# Reading a minibinder's interface with nitrous oxide reductase

The starting design is a 63-residue minibinder that lays two helices against nitrous oxide reductase from Bacteroidota.

Target sequence, possibly a single domain: MKCASIIALCLSIISCQGNKSPRTLTPGTDSCHYCQMTIIDERFTTQLVTEKGKHFIFDDIHCMNAFVQETDNSSLEIAAVYLSDFANPGQYIKPDSAFFLKGDNLRSPMGGNTGTFSNKNSMLETQAILGGESVAFETLFYPSP

Starting design: DEELIREIIQLIENFIEQQIRLLEMVLESGSEEAVEEFFEKLPVNIENFINFIKRHIEKHLAQ

Predicted starting complex, target first:
Amino acid sequence: MKCASIIALCLSIISCQGNKSPRTLTPGTDSCHYCQMTIIDERFTTQLVTEKGKHFIFDDIHCMNAFVQETDNSSLEIAAVYLSDFANPGQYIKPDSAFFLKGDNLRSPMGGNTGTFSNKNSMLETQAILGGESVAFETLFYPSP
Amino acid sequence: DEELIREIIQLIENFIEQQIRLLEMVLESGSEEAVEEFFEKLPVNIENFINFIKRHIEKHLAQ
């Protein structure tokens, strides 16, 4: 009985540090944590997960970067960043596995104008249609000033 | 300032397009409650967008 109670308490503590996987979004219902706009276009959504498992959701990489810049960095411990696949909206990609296309014709909701892609060919196909330039993640998201 | 003005115009166009798309989704649902909620939230969404534009301008001018 006491050992089972200790195990249950330990599991609760582990669960409180939370799930660090990307959250499923519902377009038309969920809202951006920075600009407070209802999320419509999941081609551009991003998520930020803290070490404690708190999820922040954004409709644009611009909003995610602005959120981090305006938040006290000593209180925000980032465990993971996820970006929706422009070609497969709602499928989330880690920055290290992603390709980024930036250009005015992408026309993201809040002006980040950046598509994220799981593979290079998908990015190049979009670039052939919309233009833009391949960019590095570090030019889009810089949590440290 | 021409680049800032162009960015603001694009943001306004995007906001209008998104509100129209949201209204279309709500109308397609056939829900009167969803329609009422859309129009109840619209002033708040407009206010939030204006505040975003103000912050965007302030950051641009601080550079």

On binder helix 1, L11, F15 and Q18 rest against target M110, M37 and P109, respectively. Binder N14 hydrogen-bonds to target R107 and the S108 backbone, binder R21 forms a salt bridge with target D41, and binder L22 covers target T38 and I40. On helix 2, N45 and N48 meet target M37 and Q36, while F52 sits among target Y34, H62 and M110. Binder R55 and K59 hydrogen-bond to target Y34, and K59 also pairs with target E70.

Every structure and outcome here comes from computer prediction rather than laboratory measurement. Each candidate makes its swaps in the best design so far, the incumbent, and is compared with it.

## 1. E13Y and N48F

Together, E13Y and N48F are predicted to be neutral. On helix 1, position 13 only grazes target R107 as either glutamate or tyrosine. On helix 2, F48 keeps the contact with target Q36 and adds M37, which binder F49 now also touches. The extra packing brings no evident gain, and the starting design stays.

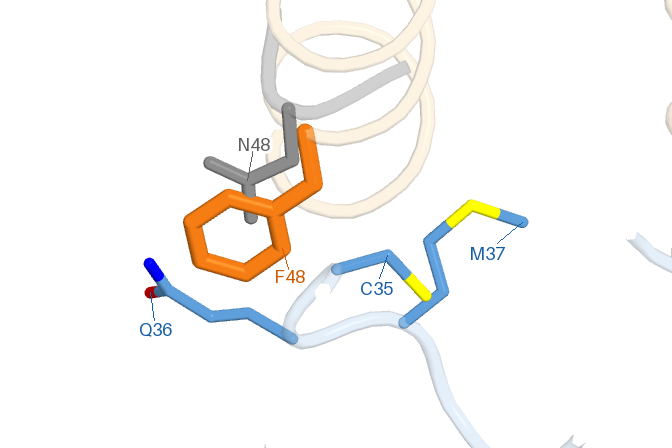
Binder swap N48F beside target C35, Q36 and M37, with the old side chain gray, the new one orange and target residues blue. Only one of the repeated predictions is pictured each time, with dashes for its possible hydrogen bonds; only those that persist from model to model count as bonds in the text.

## 2. Q10E and F52L

With Q10E and F52L, predicted affinity decreases sharply. The candidate cannot be placed reliably on the target, so its contacts are unknown. Binder Q10 only brushes target R107, whereas F52 engages target Y34, H62 and M110. Losing that ring is the likelier cause, though the paired swaps cannot be separated. Both are discarded.

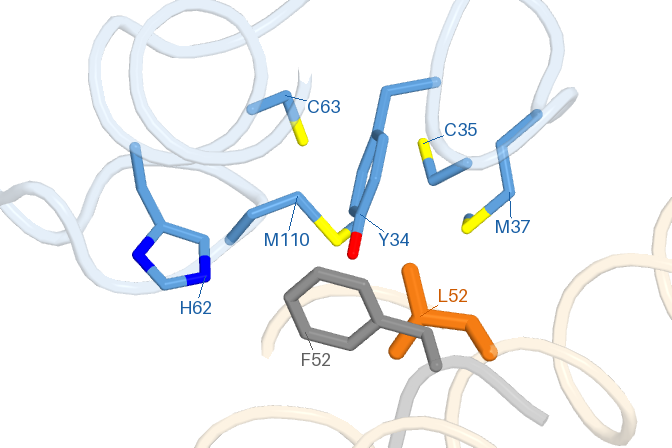
Binder swap F52L among target Y34, H62 and M110.

## 3. Q10Y

Q10Y is predicted to be deleterious. Where this helix 1 glutamine skims target R107, tyrosine lies against it and hydrogen-bonds to target N113. These added contacts do not explain the decline, and Q10 stays.

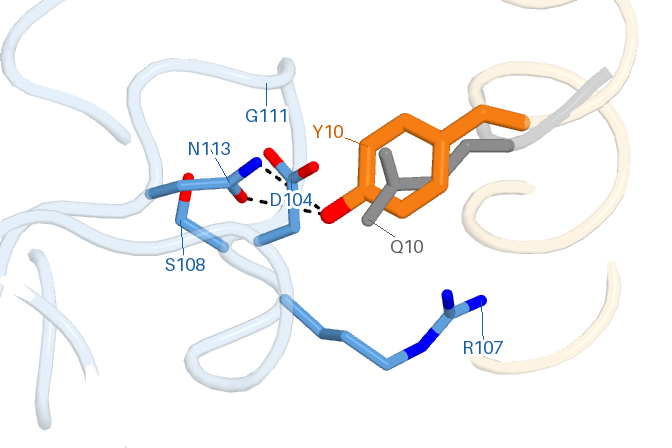
Binder swap Q10Y near target R107 and N113.

## 4. F52W

The F52W candidate is predicted to bind far worse. Tryptophan retains target Y34 and M110 but trades H62 for C35, and binder R55 loses its hydrogen bond to target Y34. The larger ring system probably fits this site less well than phenylalanine, which is retained.

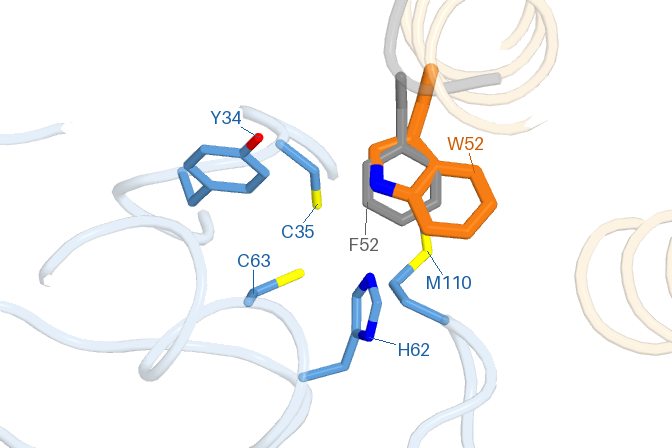
Binder swap F52W with target Y34, C35, H62 and M110.

## 5. N45D

N45D is predicted to boost binding. The helix 2 asparagine rests against target M37, while aspartate hydrogen-bonds to both the backbone and side chain of target T38. A carboxylate readily accepts hydrogen bonds from a backbone amide and a hydroxyl, so it plausibly anchors this loop.

Elsewhere, binder K41 and N48 gain hydrogen bonds to the target backbone at G28 and Q36, respectively. Binder F49 settles onto target M37, although binder L22 leaves target T38. This candidate becomes the incumbent.

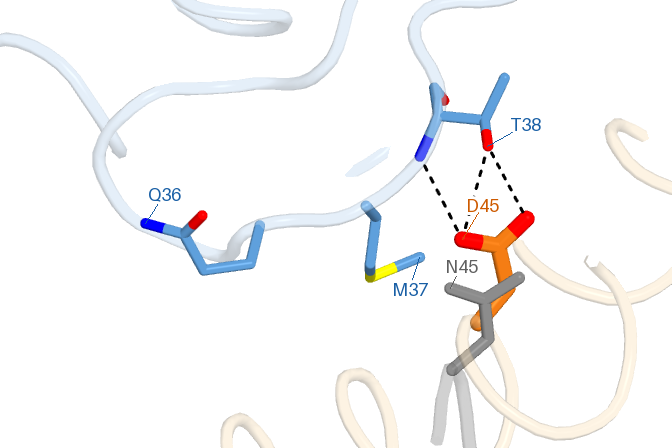
Binder swap N45D beside target Q36, M37 and T38.

## 6. Q18L

With Q18L, predicted affinity increases. In the incumbent, this helix 1 glutamine touches target I40 and hydrogen-bonds to D41. Leucine gives up that bond and contacts both target I40 and P109. A nonpolar side chain seems better matched to these two nonpolar neighbors. L18 is carried forward with D45.

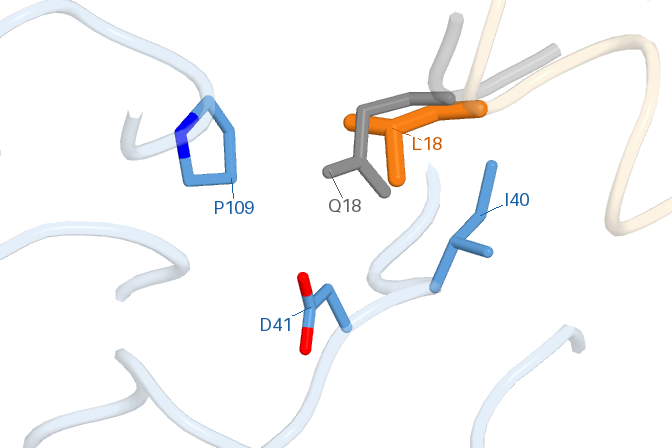
Binder swap Q18L with target I40, D41 and P109.

## 7. K41S and F49Y

Combining K41S and F49Y, both on helix 2, is predicted to diminish binding greatly. The short serine loses lysine's hydrogen bonds to the backbone of target G28 and T29. Binder Y49 keeps target M37, adds M110 and hydrogen-bonds to the P109 backbone, while binder D45 also gains contact with M37.

Releasing the target loop could be costly, as could pushing a hydroxyl between methionines, but neither swap is isolated. Both are dropped.

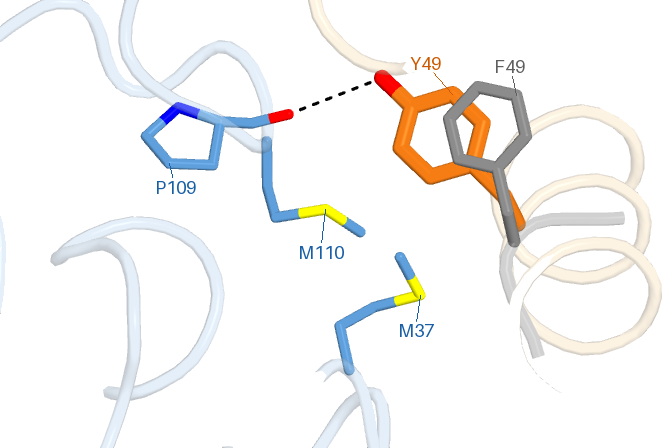
Binder swap F49Y with target M37, P109 and M110.

## 8. E37H

E37H is predicted to be neutral. Neither side chain at this helix 2 position makes a consistent contact with the target. Nearby, binder K41 exchanges its backbone hydrogen bonds at target G28 and T29 for bonding to T38, apparently an even trade. The incumbent stands.

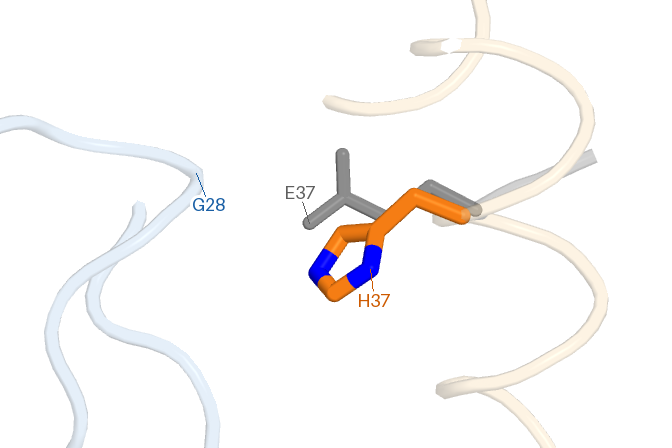
Binder swap E37H near target G28.

## 9. R21M and L22F

The helix 1 pair R21M and L22F is predicted to be beneficial. Binder R21 has a salt bridge to target D41 but also sits near the positive charge of target R43. Methionine removes both the attraction and the likely repulsion, and lies along target I40 and D41.

Binder L22 reaches only target I40, whereas F22 spreads across G28, T38 and I40. Binder M25 also gains contact with target P27. Broader nonpolar coverage may explain the improvement, though neither swap can be credited alone. Both enter the incumbent.

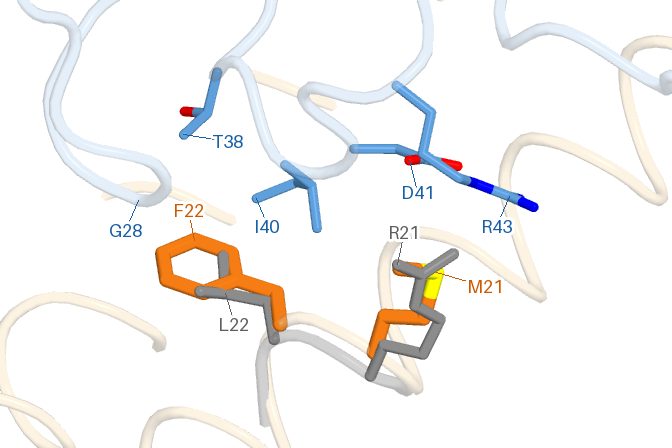
Binder swaps R21M and L22F with target G28, T38, I40, D41 and R43.

## 10. R55V

R55V leaves predicted affinity about the same. By now this helix 2 arginine only brushes target Y34 and C35, so little seems to be lost when the shorter valine falls out of contact. The swap is not adopted.

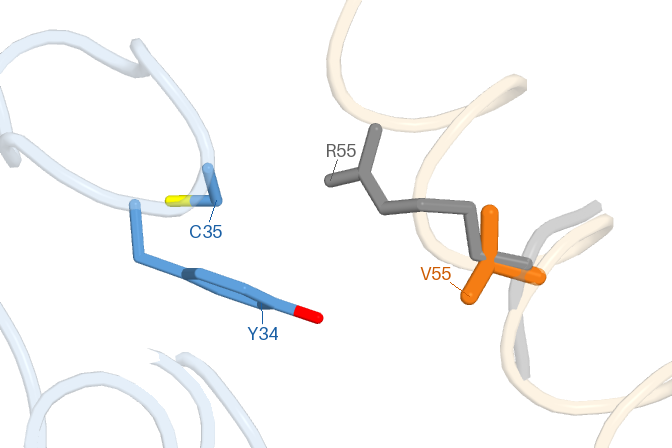
Binder swap R55V near target Y34 and C35.

## 11. L11I

The L11I candidate is predicted to bind worse. Both isomers rest on target M110 from helix 1, so the contacts offer no explanation. Isoleucine branches closer to the backbone, which may alter the fit or suit the helix less well. L11 stays.

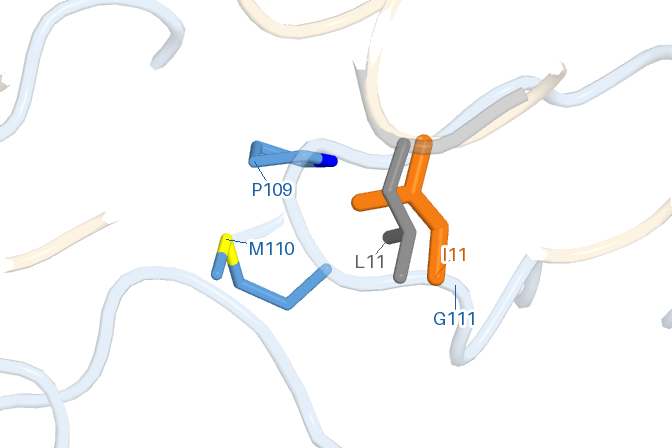
Binder swap L11I beside target P109, M110 and G111.

## 12. K59R

K59R is predicted to be neutral. Arginine preserves the salt bridge from helix 2 to target E70 but loses lysine's hydrogen bond to target Y34. Either positive side chain appears adequate, and the incumbent keeps lysine.

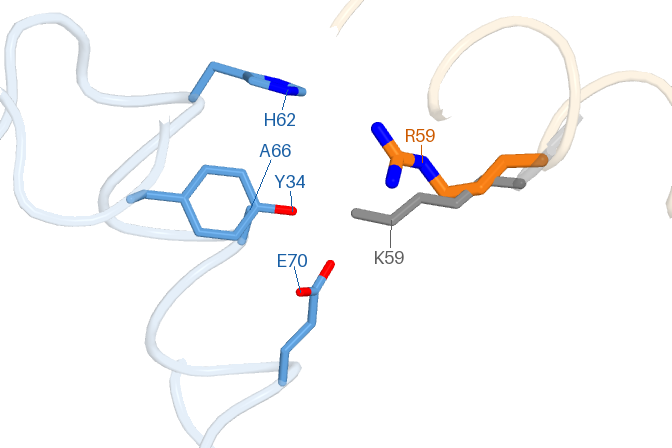
Binder swap K59R with target Y34, H62, A66 and E70.

## 13. E37H and K59R

With E37H and K59R together, predicted binding is essentially unchanged. Binder E37 now grazes target G28, and histidine hydrogen-bonds to that residue's backbone, but binder K41 loses its bonds to target G28 and T29. Binder R59 keeps both of lysine's interactions, with target Y34 and E70. Gains and losses may cancel, and neither swap is kept.

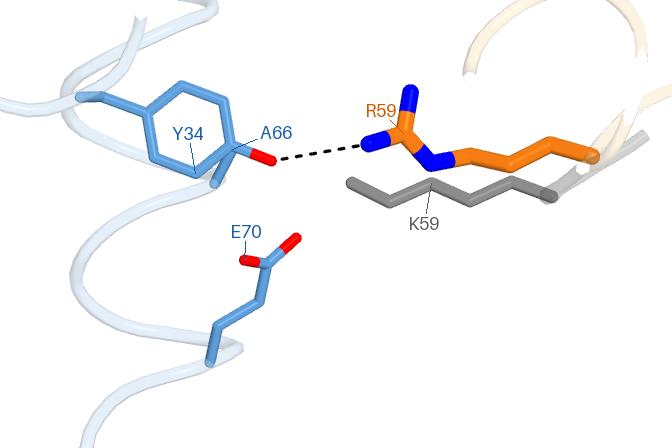
Binder swap K59R beside target Y34, A66 and E70.

## 14. E7R

E7R makes little difference to predicted affinity. This helix 1 glutamate has no stable target partner, and arginine only just reaches target G111, so the charge reversal is probably too peripheral to matter. Binder K59 loses its hydrogen bond to target Y34 without evident cost. The incumbent remains.

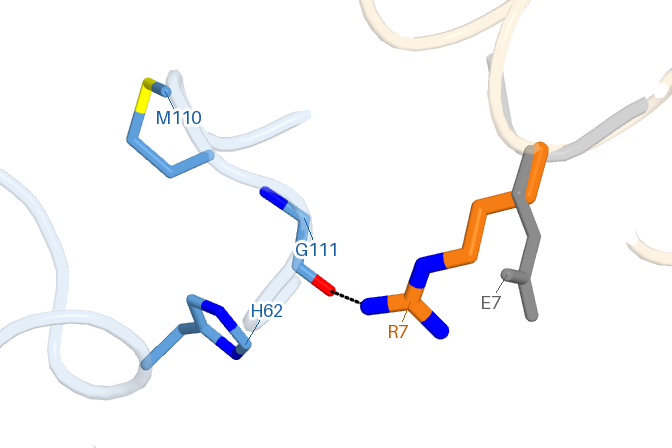
Binder swap E7R near target H62, M110 and G111.

## 15. F49E

F49E is predicted to be strongly deleterious. The helix 2 phenylalanine lies against target M37, and with glutamate there, no dependable bound arrangement emerges. The swap probably removes useful packing and puts a charge where it is poorly hydrated. F49 stays.

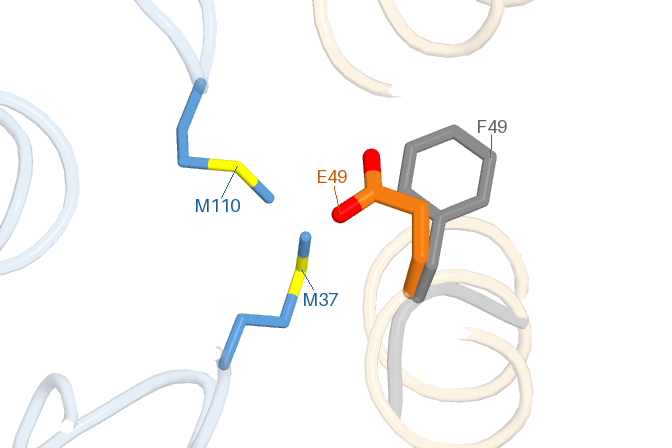
Binder swap F49E, laid onto the earlier design's pose, with target M37 and M110.

## 16. E37H

E37H alone, now in the incumbent carrying M21 and F22, is predicted to be neutral. Histidine turns a glancing contact with target G28 into a backbone hydrogen bond, while binder K41 leaves target G28 and T29 to bond with S31. The two binder residues may compete for the same stretch of loop. E37 is retained.

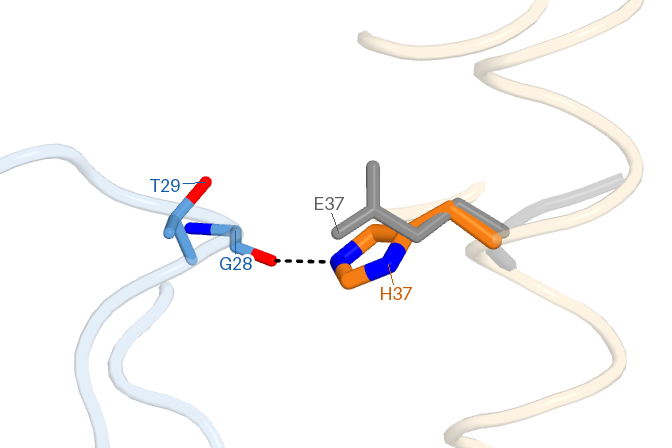
Binder swap E37H beside target G28 and T29.

## The resulting design

The best design carries Q18L, R21M, L22F and N45D. It is predicted to bind far better than the start, with a confidently modelled interface.

Final sequence: DEELIREIIQLIENFIELQIMFLEMVLESGSEEAVEEFFEKLPVDIENFINFIKRHIEKHLAQ

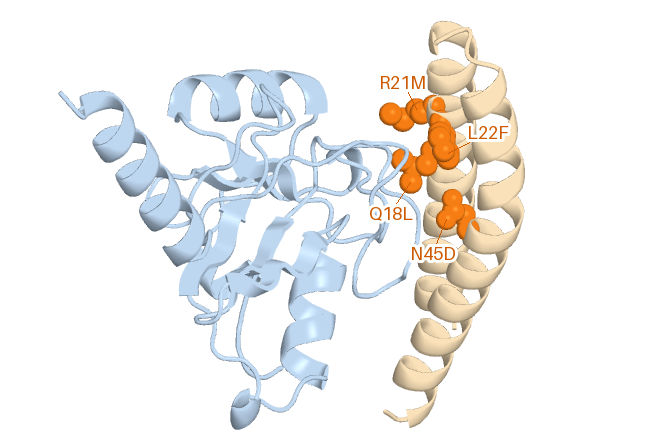
The whole final complex, with the target pale blue, the binder pale orange and side chains that differ from the start as orange spheres.

## What this target wants

The predictions favor nonpolar coverage of the target's loops. Binder L11 meets target M110, and binder F15 and F49 meet target M37. Binder L18, M21 and F22 gather around target I40, the last two supported only as a pair. Shape appears to matter too: leucine is favored over isoleucine at binder position 11, and phenylalanine over tryptophan at 52, against target Y34, H62 and M110.

Among polar contacts, the clearest predicted preference is for aspartate at binder position 45, bonding to target T38. Lysine or arginine serves at 59, opposite target E70. The final model also has binder K41 holding the backbone of target G28 and T29, and binder E13, N14 and E17 engaging target R107, though their individual contributions are not isolated.

The predictions argue against glutamate at binder position 49, tyrosine at 10, and the pairs Q10E with F52L and K41S with F49Y. The swaps tried at 7, 13, 37, 48 and 55 offer no predicted gain, so an added contact alone is a poor reason to keep a swap.